Designing a minibinder against a Corynebacterium DUF2218 protein

The target was a DUF2218 domain-containing protein from Corynebacterium, possibly one domain of it: MGRLPAMTKSIAHVSTERPGRYGKQLASHFSAKIEAWWDADSETGHCVFDREGARGTLDLAVDPGALVLDIDAAEEDLDGLENVVARHLVGFGKKDGLKVAFVRVDGSAGLSFAPEDLPAKRG

The starting design was an 88-residue minibinder: DLFRRGYSLYRRYLGRLSKEQKKRFRREFRLYRRYLYRLAAARAGSPAEGASEESEEDVREYQSPEFQREFERDMRILEELEREALAA

Computed backbone of the complex, before any changes:
Amino acid sequence: MGRLPAMTKSIAHVSTERPGRYGKQLASHFSAKIEAWWDADSETGHCVFDREGARGTLDLAVDPGALVLDIDAAEEDLDGLENVVARHLVGFGKKDGLKVAFVRVDGSAGLSFAPEDLPAKRG
Amino acid sequence: DLFRRGYSLYRRYLGRLSKEQKKRFRREFRLYRRYLYRLAAARAGSPAEGASEESEEDVREYQSPEFQREFERDMRILEELEREALAA
């Protein structure tokens, strides 16, 4: 509808035996601050981020054995969005050892994030 | 892009779709996401991790003319919902 900066995608498939649980948890967490929802019937979710350096959307979907993270944003916002999404999900899934590796449709390097990348305890 | 626009409408009108329609769109959008993921991985020079016979079949199905026509037909459901909402 509106004309926007050129948008691109960054996509991660996060291996887990509980993709719906984590998808719902992630959307519920963000819903406290932004437009975010989870639909249990379709096992999909959507989050709208509108912060400097992290403007765009996250779509969540469940595939067999994986939670799919689908970021849609301008190129300059991918780093911020990838980081905020990955940090929260890996934090929620620390005991399950969740790891996130984004691949970008534009071919540039996407973020890889693992439990060892979580910040030390800093309150 | 038809799938990008279709997913936007799907999200907006999800609550007005029947269970069977949601199931159909869920499959269609899964194929789209798998195709995009494979395309992105190839452009990054990385082999697609977790490639399976099922995943490869999904990518081939996404590219088929039969599937593309199927999605175009299903897209009309969403476009009708949008038209009804705008007329209200």
């Amino acid at each position: 509808m509106g004309r926007l900066p050129a948008m691109t995608k960054s996509i991660a498939h996060v291996s887990t035996e509980r993709p719906g649980r984590y998808g719902k948890q992630l959307a519920s967490h963000f819903s406290a601050k932004i437009e975010a929802w989870w639909d249990a019937d379709s096992e999909t979710g959507h989050c709208v981020f509108d912060r400097e350096g992290a403007r765009g959307t996250l779509d969540l979907a469940v595939d067999p054995g994986a939670l799919v993270l689908d970021i849609d944003a301008a190129e300059e916002d991918l780093d911020g969005l990838e980081n905020v999404v990955a940090r929260h999900l890996v934090g929620f899934g620390k005991k399950d050892g969740l790891k996130v590796a984004f691949v970008r449709v534009d071919g540039s390097a996407g973020l890889s994030f693992a439990p060892e990348d979580l910040p030390a305890k800093r309150g | 892009d038809l799938f990008r626009r279709g997913y936007s409408l799907y999200r907006r009108y999800l609550g007005r779709l029947s269970k069977e329609q949601k199931k159909r769109f869920r499959r269609e959008f899964r194929l789209y996401r798998r195709y995009l993921y494979r395309l992105a991985a190839a452009r990054a020079g990385s082999p697609a991790e977790g490639a399976s016979e099922e995943s490869e079949e999904d990518v081939r199905e996404y590219q088929s003319p039969e599937f593309q026509r199927e999605f175009e037909r299903d897209m009309r459901i969403l476009e009708e919902l949008e038209r009804e909402a705008l007329a209200a």

All structures and binding outcomes described here were predicted by computation, and none came from an experiment.

The site lay mostly on the target's β-strands. Binder helix 1 faced target K9, W37, H46, D59 and D72. Helix 2 ran past target D63, I11 and H13 to the loop residues V103 and V105. The surface thus mixed acidic groups with aromatic and aliphatic patches. Each candidate was compared with the baseline, the best design up to that point.

The first candidate combined Y7K in helix 1 with Y32W in helix 2, and predicted binding was stronger. Y7 had rested against target D59, which the lysine only grazed. Y32 had hardly reached target K9, whereas tryptophan lay against it, plausibly because a larger ring can cover more of a lysine's hydrocarbon stem. Elsewhere, binder R33 gained contacts with target I11 and H13, while salt bridges to target D41 and E43 disappeared. Neither substitution could be credited alone, and both entered the baseline.

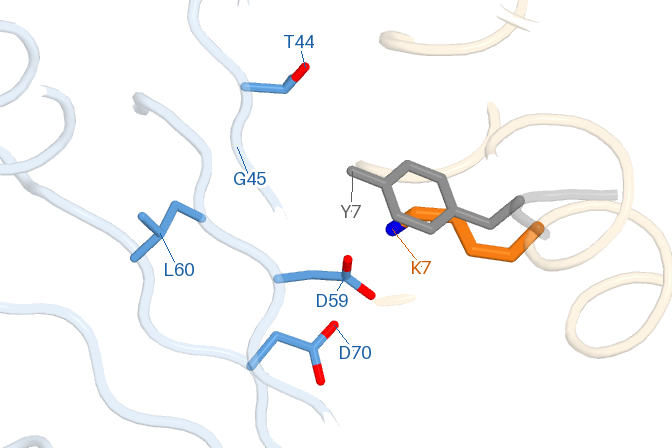
Y7K near target D59 and D70, with the old side chain in gray, the new one in orange and target residues in blue. Dashes in these pictures mark polar contacts in a single prediction; a bond that most other predictions lack is treated as absent in the text.

A40I, in helix 2, was disfavored by the calculation. The alanine had sat against target V105, and the isoleucine variant could not be placed reliably on the target. A branched side chain may have been too bulky for so close an approach. Alanine stayed.

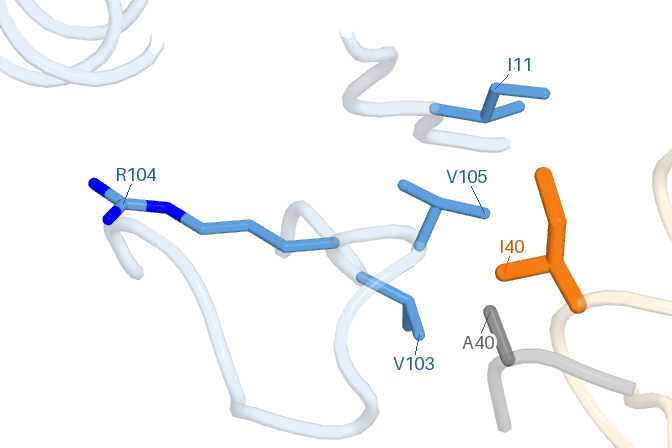
A40I with target I11, V103, R104 and V105.

Together, R34Y, Y37T and A41W in helix 2 were predicted to diminish binding greatly. R34 had formed a salt bridge with target D63, Y37 had covered target I11, H13 and V103, and A41 had just reached V103. No dependable complex emerged. Trading the broad tyrosine ring for a small threonine was a plausible cause, but the three effects could not be separated, and none of the changes was kept.

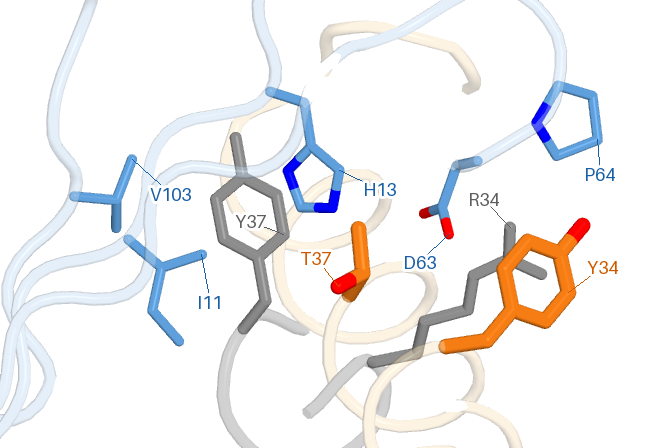
Y37T and R34Y, laid onto the earlier design's pose, with target I11, H13, D63 and V103.

R30L left predicted binding about the same. This helix 2 arginine had only brushed target D63, and leucine made no lasting contact. A few contacts shifted elsewhere, but the position appeared peripheral, and the baseline retained R30.

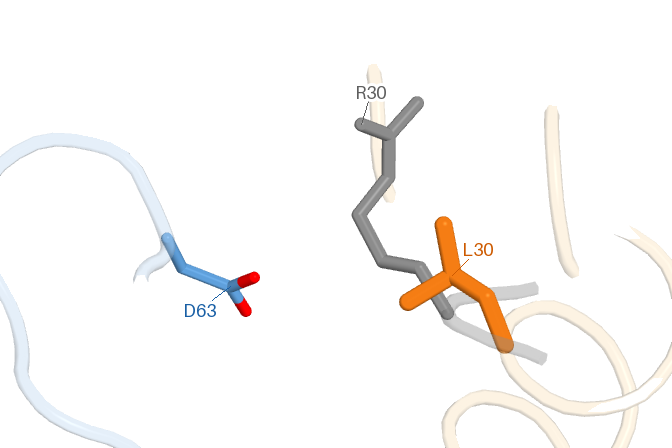
R30L beside target D63.

One helical turn along, R33H was expected to hurt. The arginine had lain against target I11 and V68, hydrogen-bonded to H13 and formed a salt bridge with D63. Histidine is shorter and mostly neutral, so it probably could not span these partners, although the variant's placement was too uncertain to show this. R33 remained.

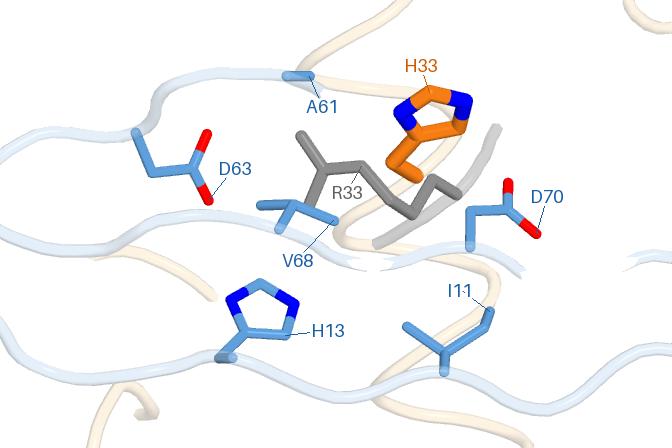
R33H among target I11, H13, D63 and V68.

With W32D and R34K in helix 2, predicted binding was much weaker. W32 had leaned on target K9 and R34 had paired with target D63, but the new contacts could not be modelled with confidence. Aspartate might attract K9, and lysine kept the positive charge, so complementary charges alone were evidently insufficient. Lost ring surface, shorter reach or both may have mattered. The pair was dropped.

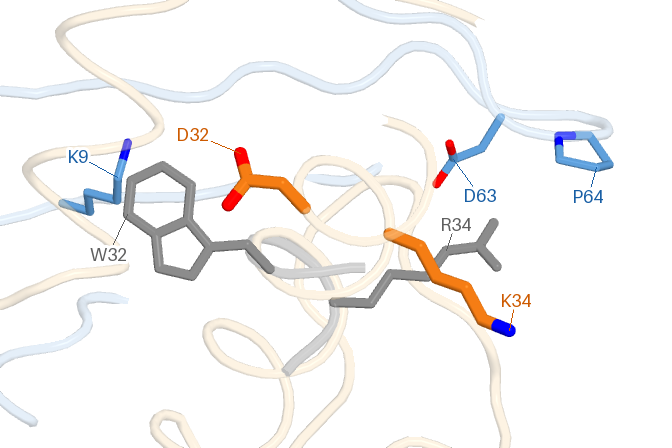
R34K and W32D, superimposed on the earlier design's pose, with target K9, D63 and P64.

The candidate carrying K7Y, L14R and W32Y was disfavored by the calculation and set aside. Two substitutions restored the starting tyrosines near target D59 and K9, while the third put a charge where helix 1 had met target W37 with a leucine. No trustworthy arrangement was obtained. Undoing the earlier gain could itself explain the result, leaving the effect of L14R unresolved.

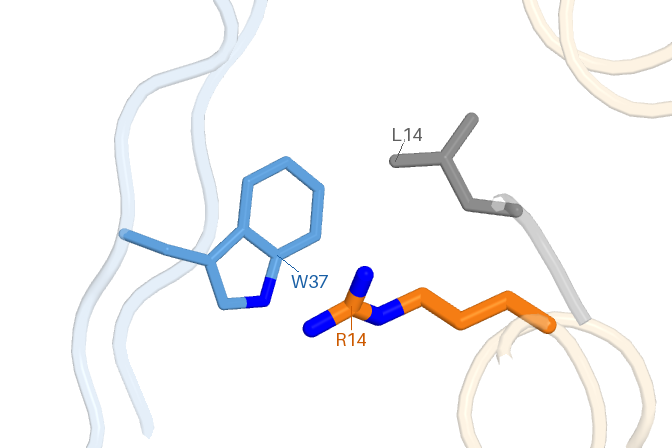
L14R next to target W37.

R11L, in helix 1, was predicted to boost binding greatly. Arginine had contacted target H46 and formed a salt bridge with D59, whereas leucine kept only the H46 contact. Elsewhere, binder R4 settled against target M7 and no longer crowded the like-charged K9, and binder R33 gained contact with target D70, though R33 and R43 each lost a hydrogen bond. An uncharged side chain may suit this spot because stripping water from a charge can cost more than a salt bridge repays. L11 joined the baseline.

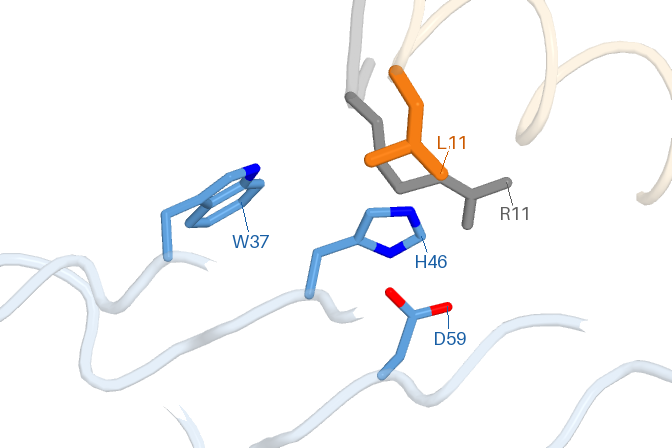
R11L with target W37, H46 and D59.

The calculation strongly disfavored Y37H. The binder's tyrosine had spanned target I11, H13 and V103, and with histidine the binder had no well-defined position. A smaller, more polar ring probably covered this largely hydrophobic patch poorly, a reading consistent with the earlier candidate containing Y37T. Tyrosine was retained.

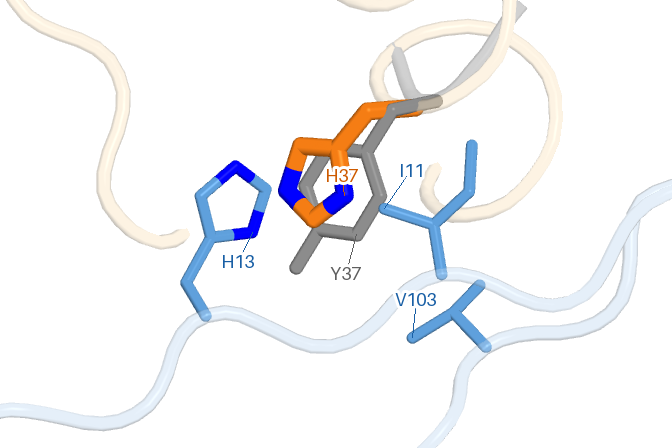
Y37H, overlaid on the earlier design's pose, with target I11, H13 and V103.

Pairing R4Q in helix 1 with E49N in a loop made predicted binding far weaker. Glutamine stayed against target M7 and added a hydrogen bond to its backbone, but arginine's salt bridge with target D72 was gone. Binder residue 49 only skimmed target H13 before and after. The lost salt bridge was the most visible explanation, though E49N could have contributed. Neither was adopted.

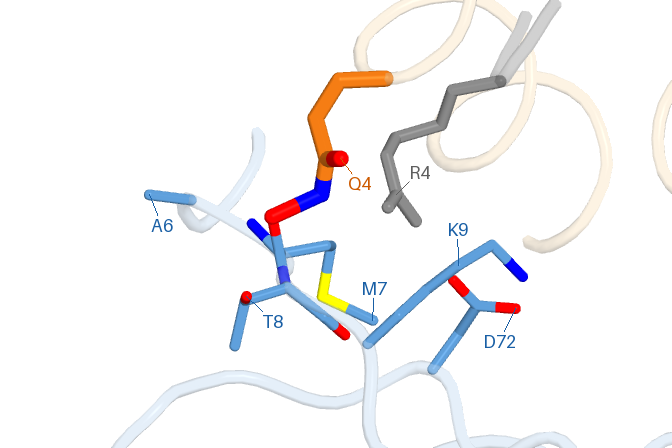
R4Q near target M7, K9 and D72.

L14Y was expected to hurt considerably. Leucine had nestled against target W37, while tyrosine found no consistent partner. Aromatic rings stack only when the geometry allows, and this helix 1 position seemed better suited to the compact aliphatic side chain, which stayed.

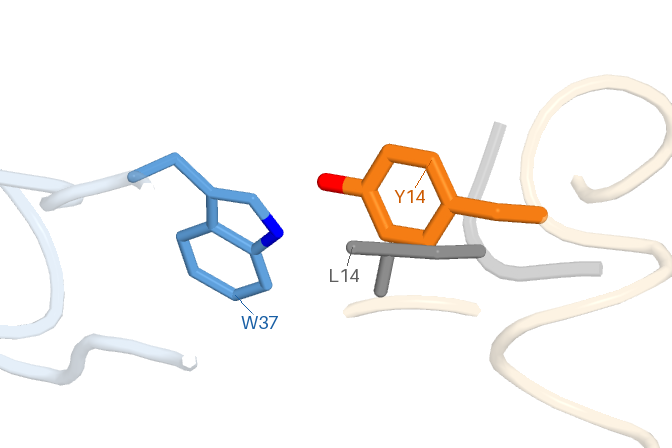
L14Y beside target W37.

In helix 2, R43Y was predicted to diminish binding sharply. Arginine had donated a hydrogen bond to the backbone of target V105. The tyrosine variant gave no reliable complex, but a rigid ring would plausibly struggle to reach a carbonyl as a long, flexible arginine can. The baseline kept R43.

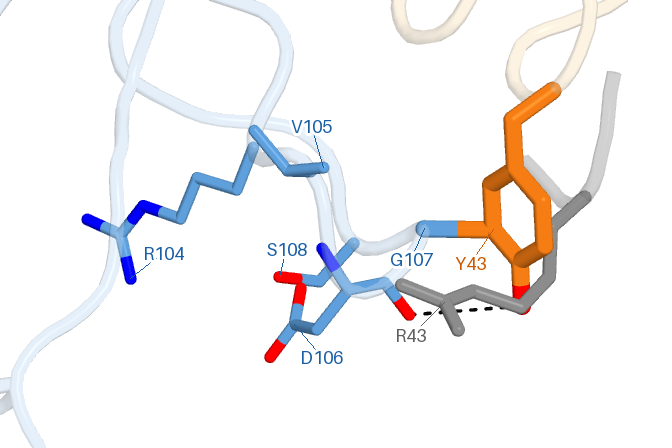
R43Y alongside target R104, V105, D106 and G107.

R34Y on its own made little difference to predicted binding. Its salt bridge with target D63 gave way to a glancing contact with H13, and binder R33 lost its bridge to D63 too. These ion pairs apparently contributed little net benefit. Although the baseline had since changed, this suggested that Y37T or A41W lay behind the result of the earlier triple substitution. R34Y was not carried forward.

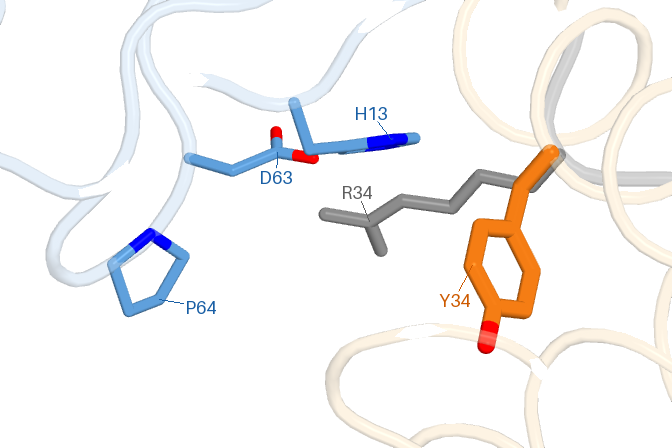
R34Y with target H13, D63 and P64.

The loop substitution S46L was favored by the calculation. Serine had made no persistent contact, whereas leucine reached target V103, probably extending the hydrophobic coverage provided by helix 2. L46 became part of the baseline.

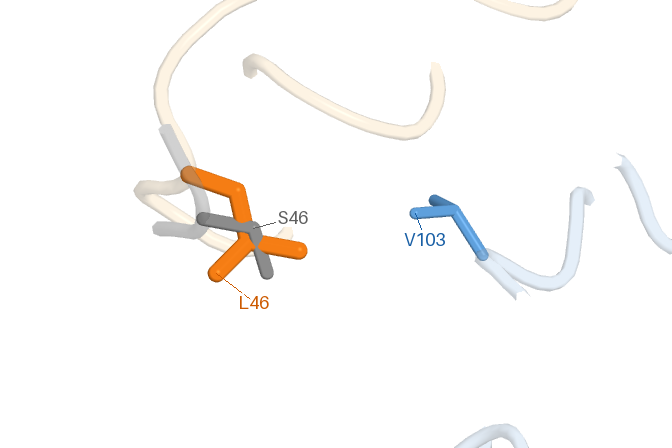
S46L near target V103.

The combination of L11Y, E20S and A41L was expected to help. Tyrosine kept the contact with target H46, added W37 and D59, and hydrogen-bonded to D59, engaging that acid without bringing back a charge. In helix 2, L41 lay against target V103, which alanine had scarcely reached, while position 20 had no stable contact in either form. Binder K7 gained a salt bridge with target D70 but came near the positive K9, and binder L36 met target V105. Binder L46 lost its V103 contact, so L41 may have taken over that role. All three substitutions were kept, their separate contributions unknown.

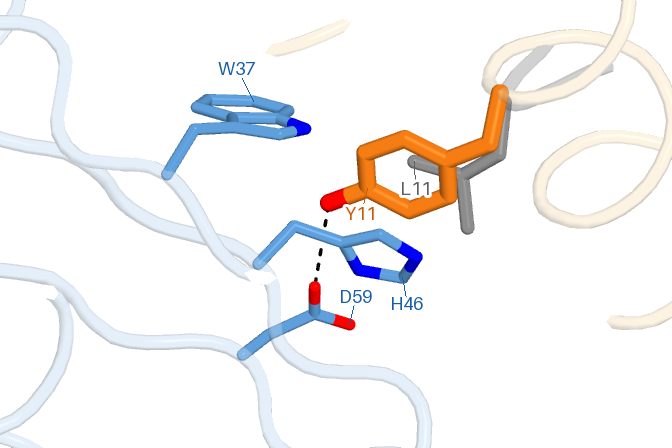
L11Y among target W37, H46 and D59.

Predicted binding was weaker with R26I, Y37W and A44M in helix 2. Residue 26 exchanged target S42 for T44, the tryptophan met the same target residues as tyrosine had (I11, H13 and V103), and methionine turned a marginal touch on target V103 into contact with V103, G107, S108 and A109. Binder R33 gained target I11, while binder A40 lost V103. These contacts did not readily explain the decline, and the baseline stood.

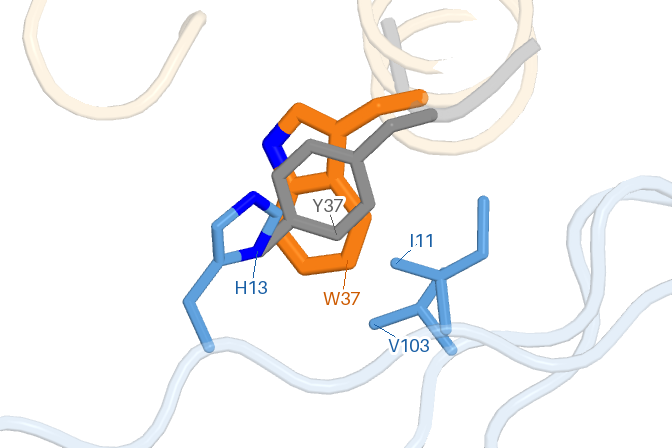
Binder Y37W with target I11, H13 and V103.

R4W was neither favored nor disfavored. Arginine's salt bridge with target D72 was replaced by a ring spread across target M7, T8, K9 and D72. Binder K7 switched its salt bridge from target D70 to D72, and binder R33 lost its bridge to D63. Broader packing and the shift of K7 may have compensated in a way that was unavailable with glutamine. R4 stayed.

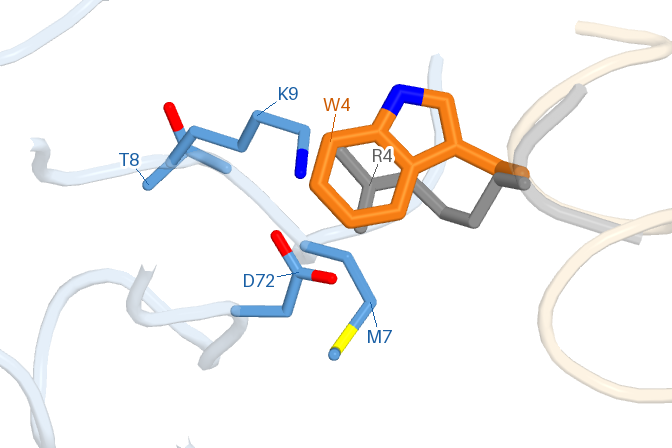
R4W against target M7, T8, K9 and D72.

The best design overall was the baseline established by L11Y, E20S and A41L. It differed from the start by Y7K, R11Y, E20S, Y32W, A41L and S46L. Its predicted binding was much stronger, and its interface was modelled with confidence.

Its sequence was: DLFRRGKSLYYRYLGRLSKSQKKRFRREFRLWRRYLYRLALARAGLPAEGASEESEEDVREYQSPEFQREFERDMRILEELEREALAA

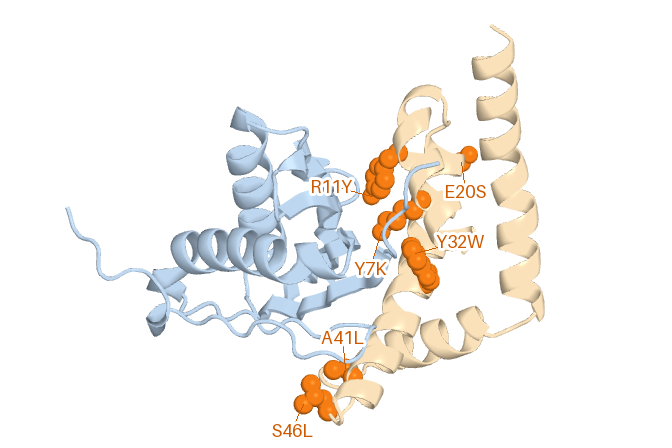
The whole final complex, with the target in pale blue, the binder in pale orange and side chains that differ from the start as orange spheres.

Along binder helix 1, the predictions favored an uncharged side chain at position 11, against target H46. Leucine was far preferable to arginine, and tyrosine, tested only with other changes, also reached target W37 and D59. They favored leucine over tyrosine at position 14, against target W37. Position 4 accepted arginine to pair with target D72 or tryptophan to cover the surrounding surface, while the candidate with glutamine fared badly. Binder K7 and W32 were favored as a pair.

Along helix 2 and the following loop, the predictions favored hydrophobic coverage of target I11, V103 and V105, with tyrosine at 37, a small alanine at 40 and a leucine within reach of V103 from 41 or 46. They also favored arginine at 33 and 43, where length and hydrogen bonding appeared useful, whereas positions 30 and 34 each tolerated a neutral replacement. The changes to avoid were smaller, polar residues at 37, isoleucine at 40, histidine at 33 and tyrosine at 14 or 43. Neither a salt bridge nor a larger side chain was enough to ensure stronger predicted binding.